The site on Na+/H+ antiporter subunit E from Nitriliruptor poses a problem of mixed chemistry. Its helices present mostly nonpolar side chains, while the neighboring strands and loops offer polar groups and exposed backbone. A binder must cover the greasy surface without burying polar atoms that have no partner. Every structure and outcome here is a computer model's reading of the interface, and none comes from an experiment.

Target sequence: MPRLLTKPLRILYAVGYFLVELVLANLRLATDIAVPGRLPATKGIIRVTTAARTPAEVWVVANAISMTPGTLTLETDAEHHHLYVHTLYAQDRAAFTKQIHALESALLGAMR

Starting binder, 73 residues: GEAAKAFKKSFVSRFLDYLKDEIDVLKKNKGSPEFHQMAVFTVALHLSVASFLSDDDFDEEIAELKKQIEELQ

Predicted complex (target, then binder):
Amino acid sequence: MPRLLTKPLRILYAVGYFLVELVLANLRLATDIAVPGRLPATKGIIRVTTAARTPAEVWVVANAISMTPGTLTLETDAEHHHLYVHTLYAQDRAAFTKQIHALESALLGAMR
Amino acid sequence: GEAAKAFKKSFVSRFLDYLKDEIDVLKKNKGSPEFHQMAVFTVALHLSVASFLSDDDFDEEIAELKKQIEELQ
Repeated sequence: MPRLLTKPLRILYAVGYFLVELVLANLRLATDIAVPGRLPATKGIIRVTTAARTPAEVWVVANAISMTPGTLTLETDAEHHHLYVHTLYAQDRAAFTKQIHALESALLGAMR
Repeated sequence: GEAAKAFKKSFVSRFLDYLKDEIDVLKKNKGSPEFHQMAVFTVALHLSVASFLSDDDFDEEIAELKKQIEELQ
């Protein structure tokens, strides 16, 4: 199917994916706050390699991450394609990175 | 009831502690201005939610956090 014909579907998917992710992340945060001692002990800044290449792509990906509760994009390194993200969930870097890459993939799919 | 009020008060207190930590991260990490703005906006939004959920008991703490957010902007 030509890319122009699938672009509206890819945009709808990206919006839907992001909205679902926001809801789930807010529920996770609320649950972590509601249960004493549940908040992860390991906070940190994780360096995530990004597939974003244009300034617009970096802007969309970085800000979508910051809209997700418990995660904040602090800085980018466009030359080496890195994002520096503060997270409550640094105890499992692989799971966190996988989550970020999935969000990124949906967003870039809509932009490209 | 009393149990629900106690739970809500405890939840708001811990939620405000979380927001205080996030504000401290932003104070200590002066990244790129364009990404800083969205991060500050998100924290401000969550503080508004906390304010909506809170009782008068938290008014002073919420006002202090609002002041700190304004200083970040």

The binder meets the site with two helices. The first runs from the target's Ile33 and Ala34 toward its Leu72 and Leu74, while the second lies along the target's Trp59 to Met67. Each candidate carries mutations in the template, the best binder so far, and is compared with it.

## Candidate 1: positions 14 and 29

Arg14→Ala with Asn29→Met gives a poorer predicted binder. Arg14 hydrogen-bonds to the backbone of the target's Ile33 and Ala34 and rests against its Pro36, whereas alanine only touches Ile33. Met29 keeps the target's Leu74 and adds its Ile45, but the binder's His46 loses a hydrogen bond to the target's Asn26. The lost polar bonds may outweigh the added packing.

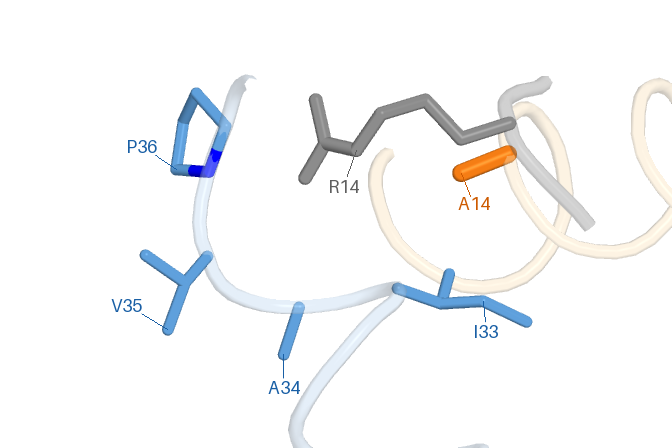
Arg14→Ala beside the target's Ile33, Ala34 and Pro36, with the old side chain gray, the new one orange and target residues blue. Dashes in these pictures mark polar contacts in a single prediction; the description keeps to bonds found in a majority of the models.

## Candidate 2: positions 11 and 21

With Phe11→Ile and Asp21→Glu, the modelled interaction gets weaker. The ring of Phe11 spans the target's Ala30, Ile33 and Ala34, but isoleucine reaches only Ala34, and the binder's Phe7 loses its contact there. Glu21 preserves the salt bridge to the target's Lys43, so reduced nonpolar coverage is the likelier cause.

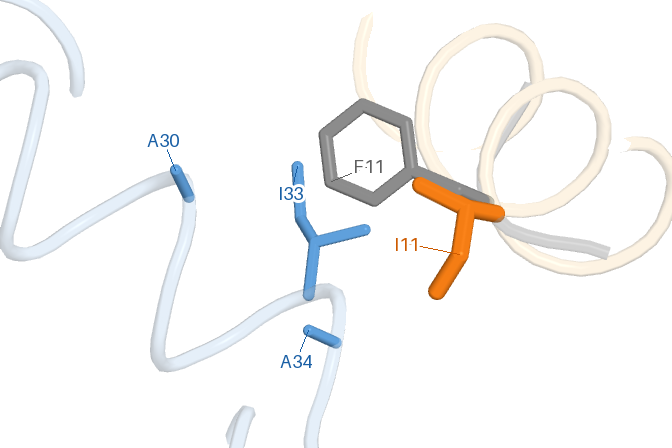
Phe11→Ile with the target's Ala30, Ile33 and Ala34.

## Candidate 3: positions 15 and 22

Phe15→Trp and Glu22→Tyr are predicted to be tolerated, with no real change. Tryptophan extends from the target's Ile33 to its Leu29 and Ala30. Tyrosine keeps the target's Leu72, adds Gly70 and hydrogen-bonds to the Thr71 backbone. However, the binder's Tyr18 loses its bond to the target's Gly70, so gains and losses may cancel. The starting template stays.

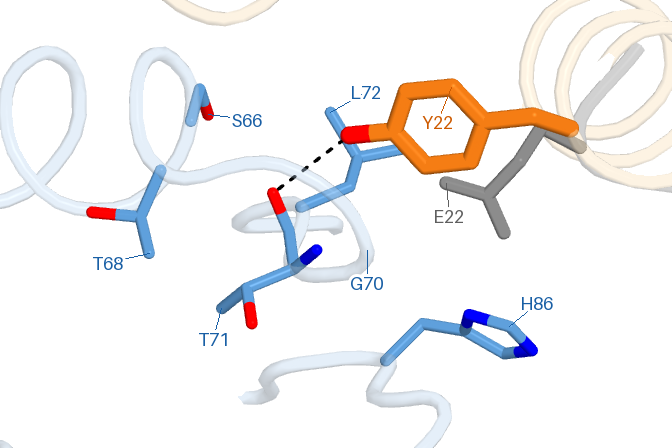
Glu22→Tyr near the target's Gly70, Thr71 and Leu72.

## Candidate 4: positions 11 and 29

The pairing of Phe11→Arg and Asn29→His is predicted to be severely damaging. The model cannot place this binder reliably, so its contacts are unknown. Putting a charge where Phe11 covers the target's nonpolar Ala30, Ile33 and Ala34 is plausibly costly, though this candidate alone cannot separate the mutations.

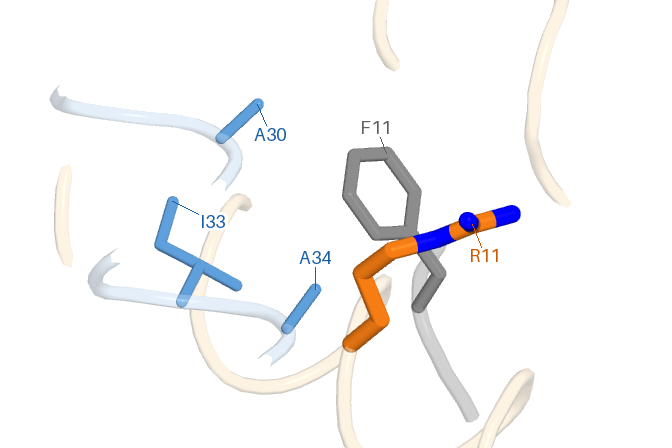
Phe11→Arg and the target's Ala30, Ile33 and Ala34.

## Candidate 5: positions 15 and 35

Phe15→Ala plus Phe35→Gln makes a much poorer predicted binder, again without a trustworthy binding arrangement. In the template, Phe15 lies against the target's Ile33, and Phe35 against its Trp59, Ala62 and Thr76. Each helix gives up a large hydrophobic group, and either loss could be responsible.

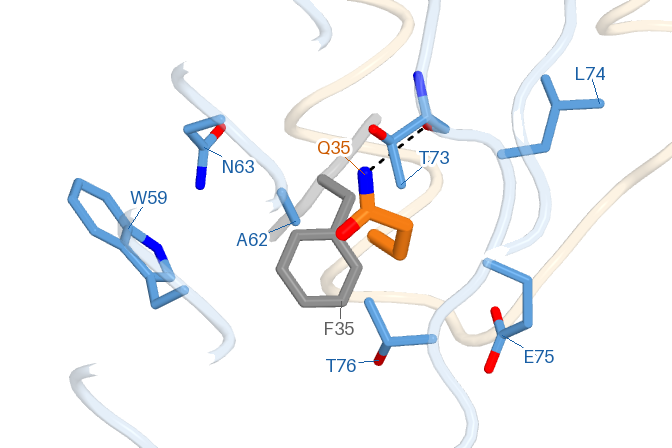
Phe35→Gln with the target's Trp59, Ala62 and Thr76.

## Candidate 6: positions 35 and 38

The modelled interaction gets far weaker with Phe35→Thr and Met38→Arg. Threonine leaves the target's Trp59, Ala62 and Thr76 for its strand residues Thr73 to Glu75. Arginine keeps the target's Asn63 but lets go of Met67, and the binder's His46 loses its hydrogen bond. Stripping nonpolar cover from this target helix probably explains the decline.

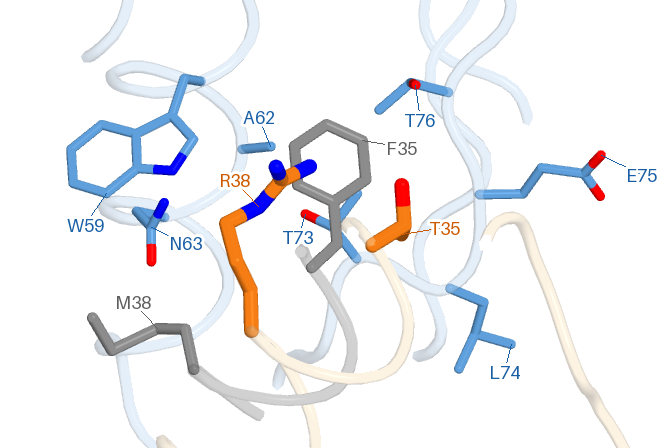
Phe35→Thr and Met38→Arg among the target's Trp59, Ala62, Asn63 and Thr73 to Thr76.

## Candidate 7: positions 29 and 42

Asn29→His with Thr42→Pro gives a better predicted binder. Histidine touches the target's Leu74, as asparagine does. Proline stays against the target's Met67 but lacks threonine's hydrogen bond to the Ser66 backbone. These contacts do not explain the gain, and proline is usually awkward within a helix. Both mutations enter the template, and the acceptance of His29 points to Arg11 as the trouble in candidate 4.

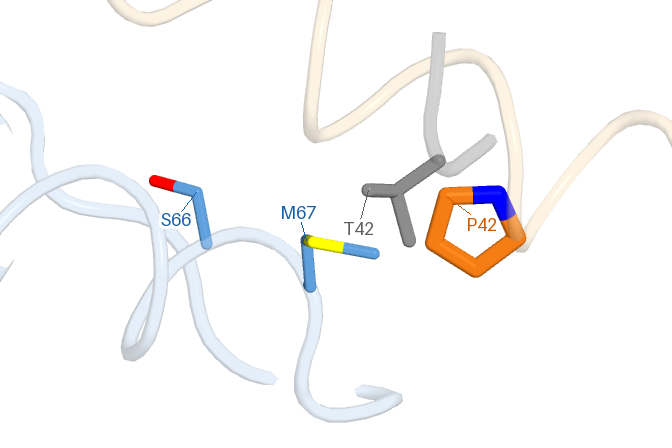
Thr42→Pro beside the target's Ser66 and Met67.

## Candidate 8: positions 3 and 33

Together, Ala3→Gly and Pro33→Arg are predicted to be advantageous. Binder position 3 has no consistent target contact before or after, and Arg33, at the start of the second helix, only grazes the target's Thr76. The interface offers little explanation, and neither mutation can be credited alone. Both are carried forward.

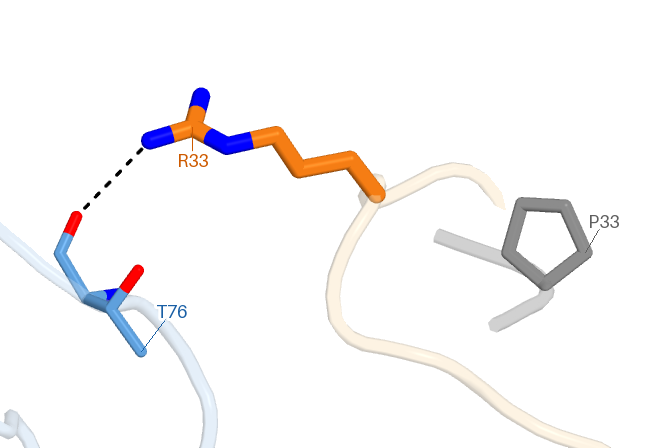
Pro33→Arg near the target's Thr76, with the old binder superimposed on the new pose.

## Candidate 9: position 42

Pro42→His is predicted to be damaging. Histidine keeps proline's contact with the target's Met67, reaches its Pro69 and hydrogen-bonds to the backbone of its Ser66 and Met67. A richer set of contacts thus brings no benefit. Perhaps the larger ring fits less comfortably, or its bonds fail to repay the cost of shedding water.

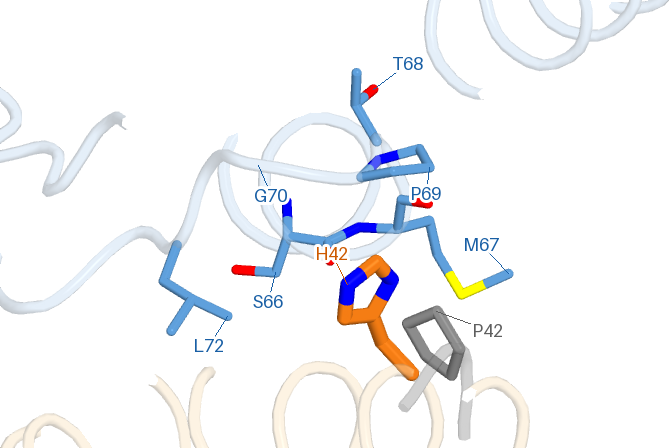
Pro42→His with the target's Ser66, Met67 and Pro69.

## Candidate 10: positions 14 and 42

Arg14→Val and Pro42→Met yield a far poorer predicted binder. Valine touches the target's Ile33 and Leu39 but cannot make arginine's backbone hydrogen bonds. Methionine spreads from the target's Met67 to its Asn63 and Ser66. The binder shifts, and its Phe11, Phe15 and Tyr18 each lose a former partner. Both a missing polar anchor and extra bulk at position 42 may contribute.

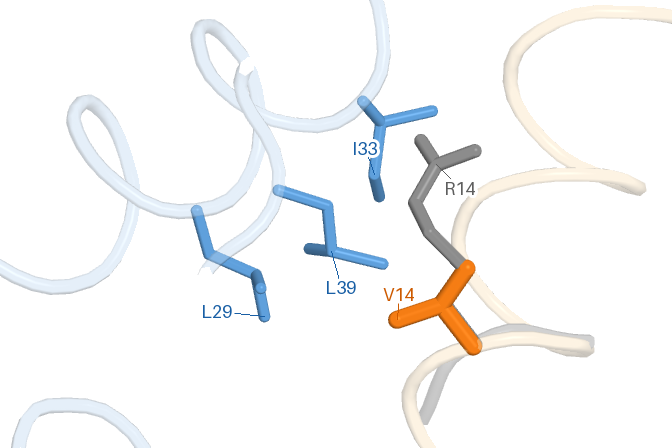
Arg14→Val near the target's Leu29, Ile33 and Leu39, with the old binder overlaid on the new pose.

## Candidate 11: position 18

With Tyr18→Ile alone, the modelled interaction gets much weaker. Tyrosine lies among the target's Leu29, Ile33 and Leu88 and hydrogen-bonds to the Gly70 backbone. Isoleucine trades Leu29 for Leu39 and has no hydroxyl. The binder's Glu22 takes over the bond to Gly70, but its Arg14 loses the one to the target's Ala34. This spot appears to need tyrosine's reach and polar tip as well as nonpolar surface.

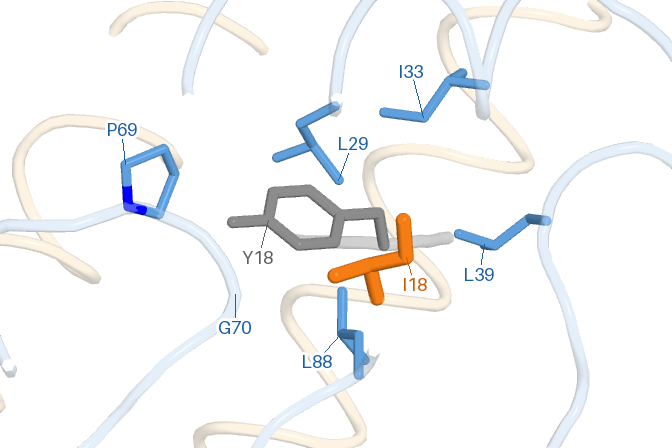
Tyr18→Ile among the target's Leu29, Ile33, Leu39, Gly70 and Leu88.

## Candidate 12: position 1

Gly1→Ser produces a better predicted binder and joins the template. Neither residue at this terminus makes lasting contact with the target. Elsewhere, the binder's Glu34 gains backbone hydrogen bonds to the target's Trp59 and Asn63, and its Val25 meets the target's Leu72, while its Tyr18 leaves the target's Ile33. Any benefit seems indirect, by a route the contacts do not reveal.

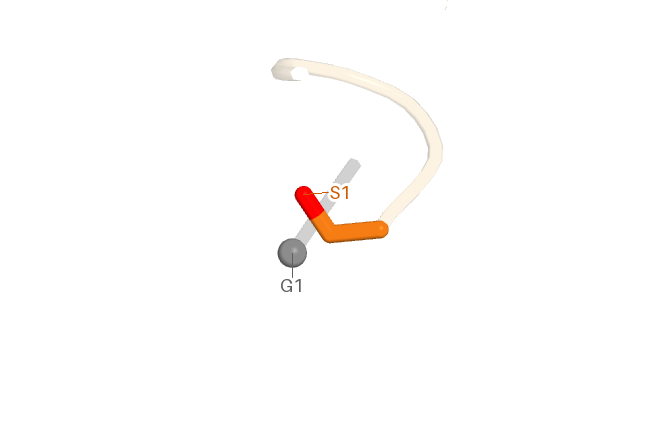
Gly1→Ser, with no target residue close enough to be drawn.

## Candidate 13: positions 22 and 46

Glu22→Asp combined with His46→Ile is predicted to be highly damaging, and the model finds no dependable placement. In the template, Glu22 only brushes the target's Gly70, Leu72 and Leu88, while His46 hydrogen-bonds to the target's Asn26 and leans on its Pro69. Isoleucine cannot supply that bond, making it the stronger suspect, although aspartate may contribute.

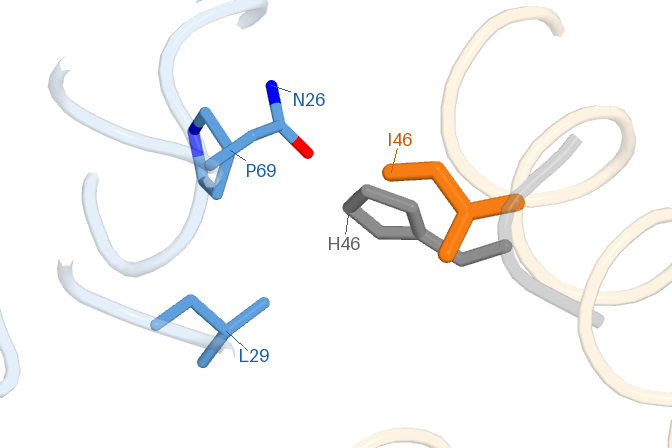
His46→Ile near the target's Asn26, Leu29 and Pro69, with the variant superimposed on the earlier design's pose.

## Candidate 14: positions 35 and 43

The modelled interaction gets stronger with Phe35→Leu and Val43→Ile. Leucine gives up the target's Val58 but keeps its Ala62, Thr73, Glu75 and Thr76, along with a backbone hydrogen bond to its Ser66. Binder position 43 stays off the interface, and Phe11 regains the target's Ala30. Leucine may fit more neatly between helix and strand, though its effect is not isolated. Both mutations are retained.

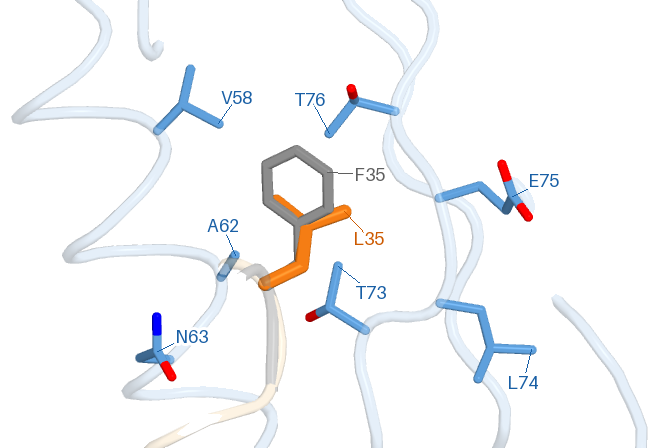
Phe35→Leu with the target's Val58, Ala62 and Thr73 to Thr76.

## Candidate 15: position 35

Leu35→Ser gives a poorer predicted binder. Serine hydrogen-bonds to the backbone of the target's Thr73 and Leu74, but abandons its Ala62, Glu75 and Thr76. New polar bonds apparently cannot replace the filling of this space, a reading consistent with the glutamine and threonine candidates.

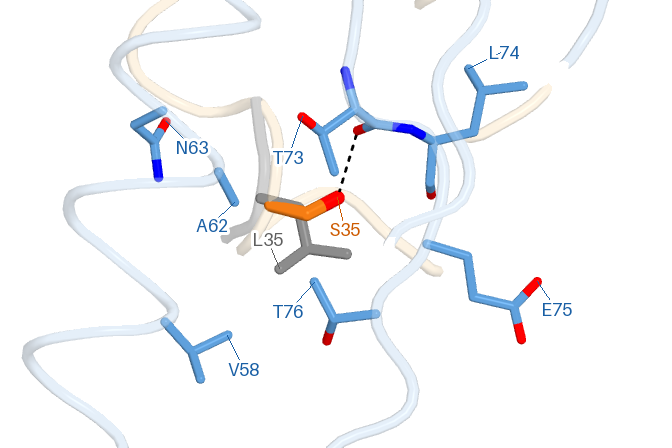
Leu35→Ser beside the target's Ala62 and Thr73 to Thr76.

## Candidate 16: position 36

His36→Gln is predicted to be very damaging. Histidine only skims the target's Asn63, Ser66, Thr73 and Leu74, and glutamine holds no lasting contact. Nearby, the binder's Ser32 loses its hydrogen bond to the target's Leu74 backbone, and its Glu34 loses those to the target's Trp59 and Asn63. His36 may therefore position the start of the second helix, mattering more than its light contacts suggest.

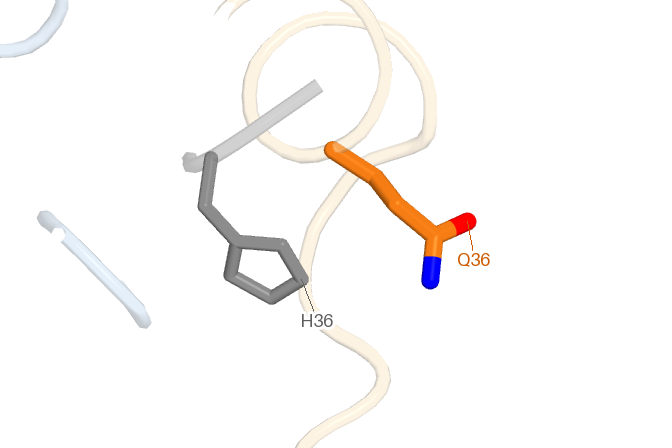
His36→Gln with the old binder overlaid on the new pose and no target residue near enough to be drawn.

## Candidate 17: position 37

Gln37→Glu is predicted to be tolerated, leaving the interaction essentially unchanged. Both side chains lie against the target's Trp59 and hydrogen-bond to it, and the backbone bond to its Asn63 persists. Their similar shapes and shared ability to accept a hydrogen bond probably explain this. The template keeps glutamine.

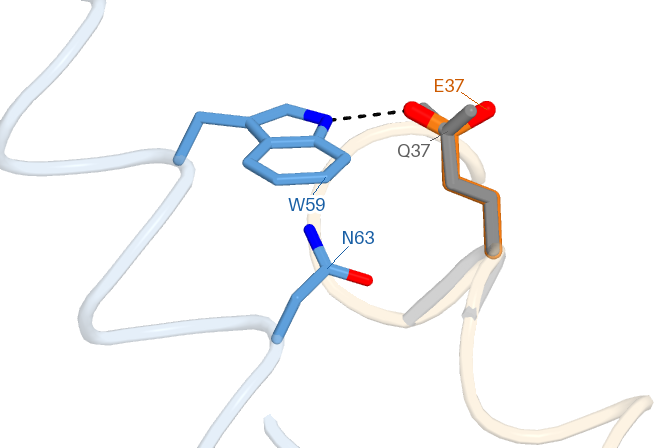
Gln37→Glu with the target's Trp59 and Asn63.

## The resulting design

The best design is candidate 14, a far better predicted binder than the start, with a confidently modelled interface. It carries Gly1→Ser, Ala3→Gly, Asn29→His, Pro33→Arg, Phe35→Leu, Thr42→Pro and Val43→Ile.

Final sequence: SEGAKAFKKSFVSRFLDYLKDEIDVLKKHKGSRELHQMAVFPIALHLSVASFLSDDDFDEEIAELKKQIEELQ

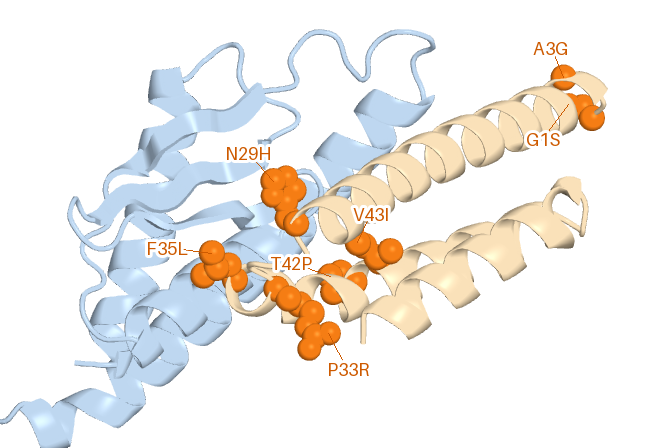
The whole final complex, with the target pale blue, the binder pale orange and side chains that differ from the start as orange spheres.

## What this target wants

On the binder's first helix, the predictions favor aromatic residues at positions 11 and 15 over the target's Ala30 to Ala34 patch, with Arg14 bonding to the backbone beside them. The support for these comes from paired mutations. The evidence is more direct for Tyr18, which combines nonpolar contact with a bond to the target's Gly70. An acidic residue at binder position 21 pairs with the target's Lys43 in the models.

On the second helix, the predictions favor a sizable hydrophobic residue at position 35, histidine at 36, glutamine or glutamate at 37 against the target's Trp59, and compact proline at 42 against its Met67. Met38 and His46, which bonds to the target's Asn26, also seem worth keeping, though neither is tested alone.

The predictions argue against charges on the nonpolar patches, polar replacements at position 35, larger side chains at 42, and aliphatic substitutes for Arg14, Tyr18 or His46. Added hydrogen bonds do not by themselves improve predicted binding, and residues that scarcely meet the target can still influence it.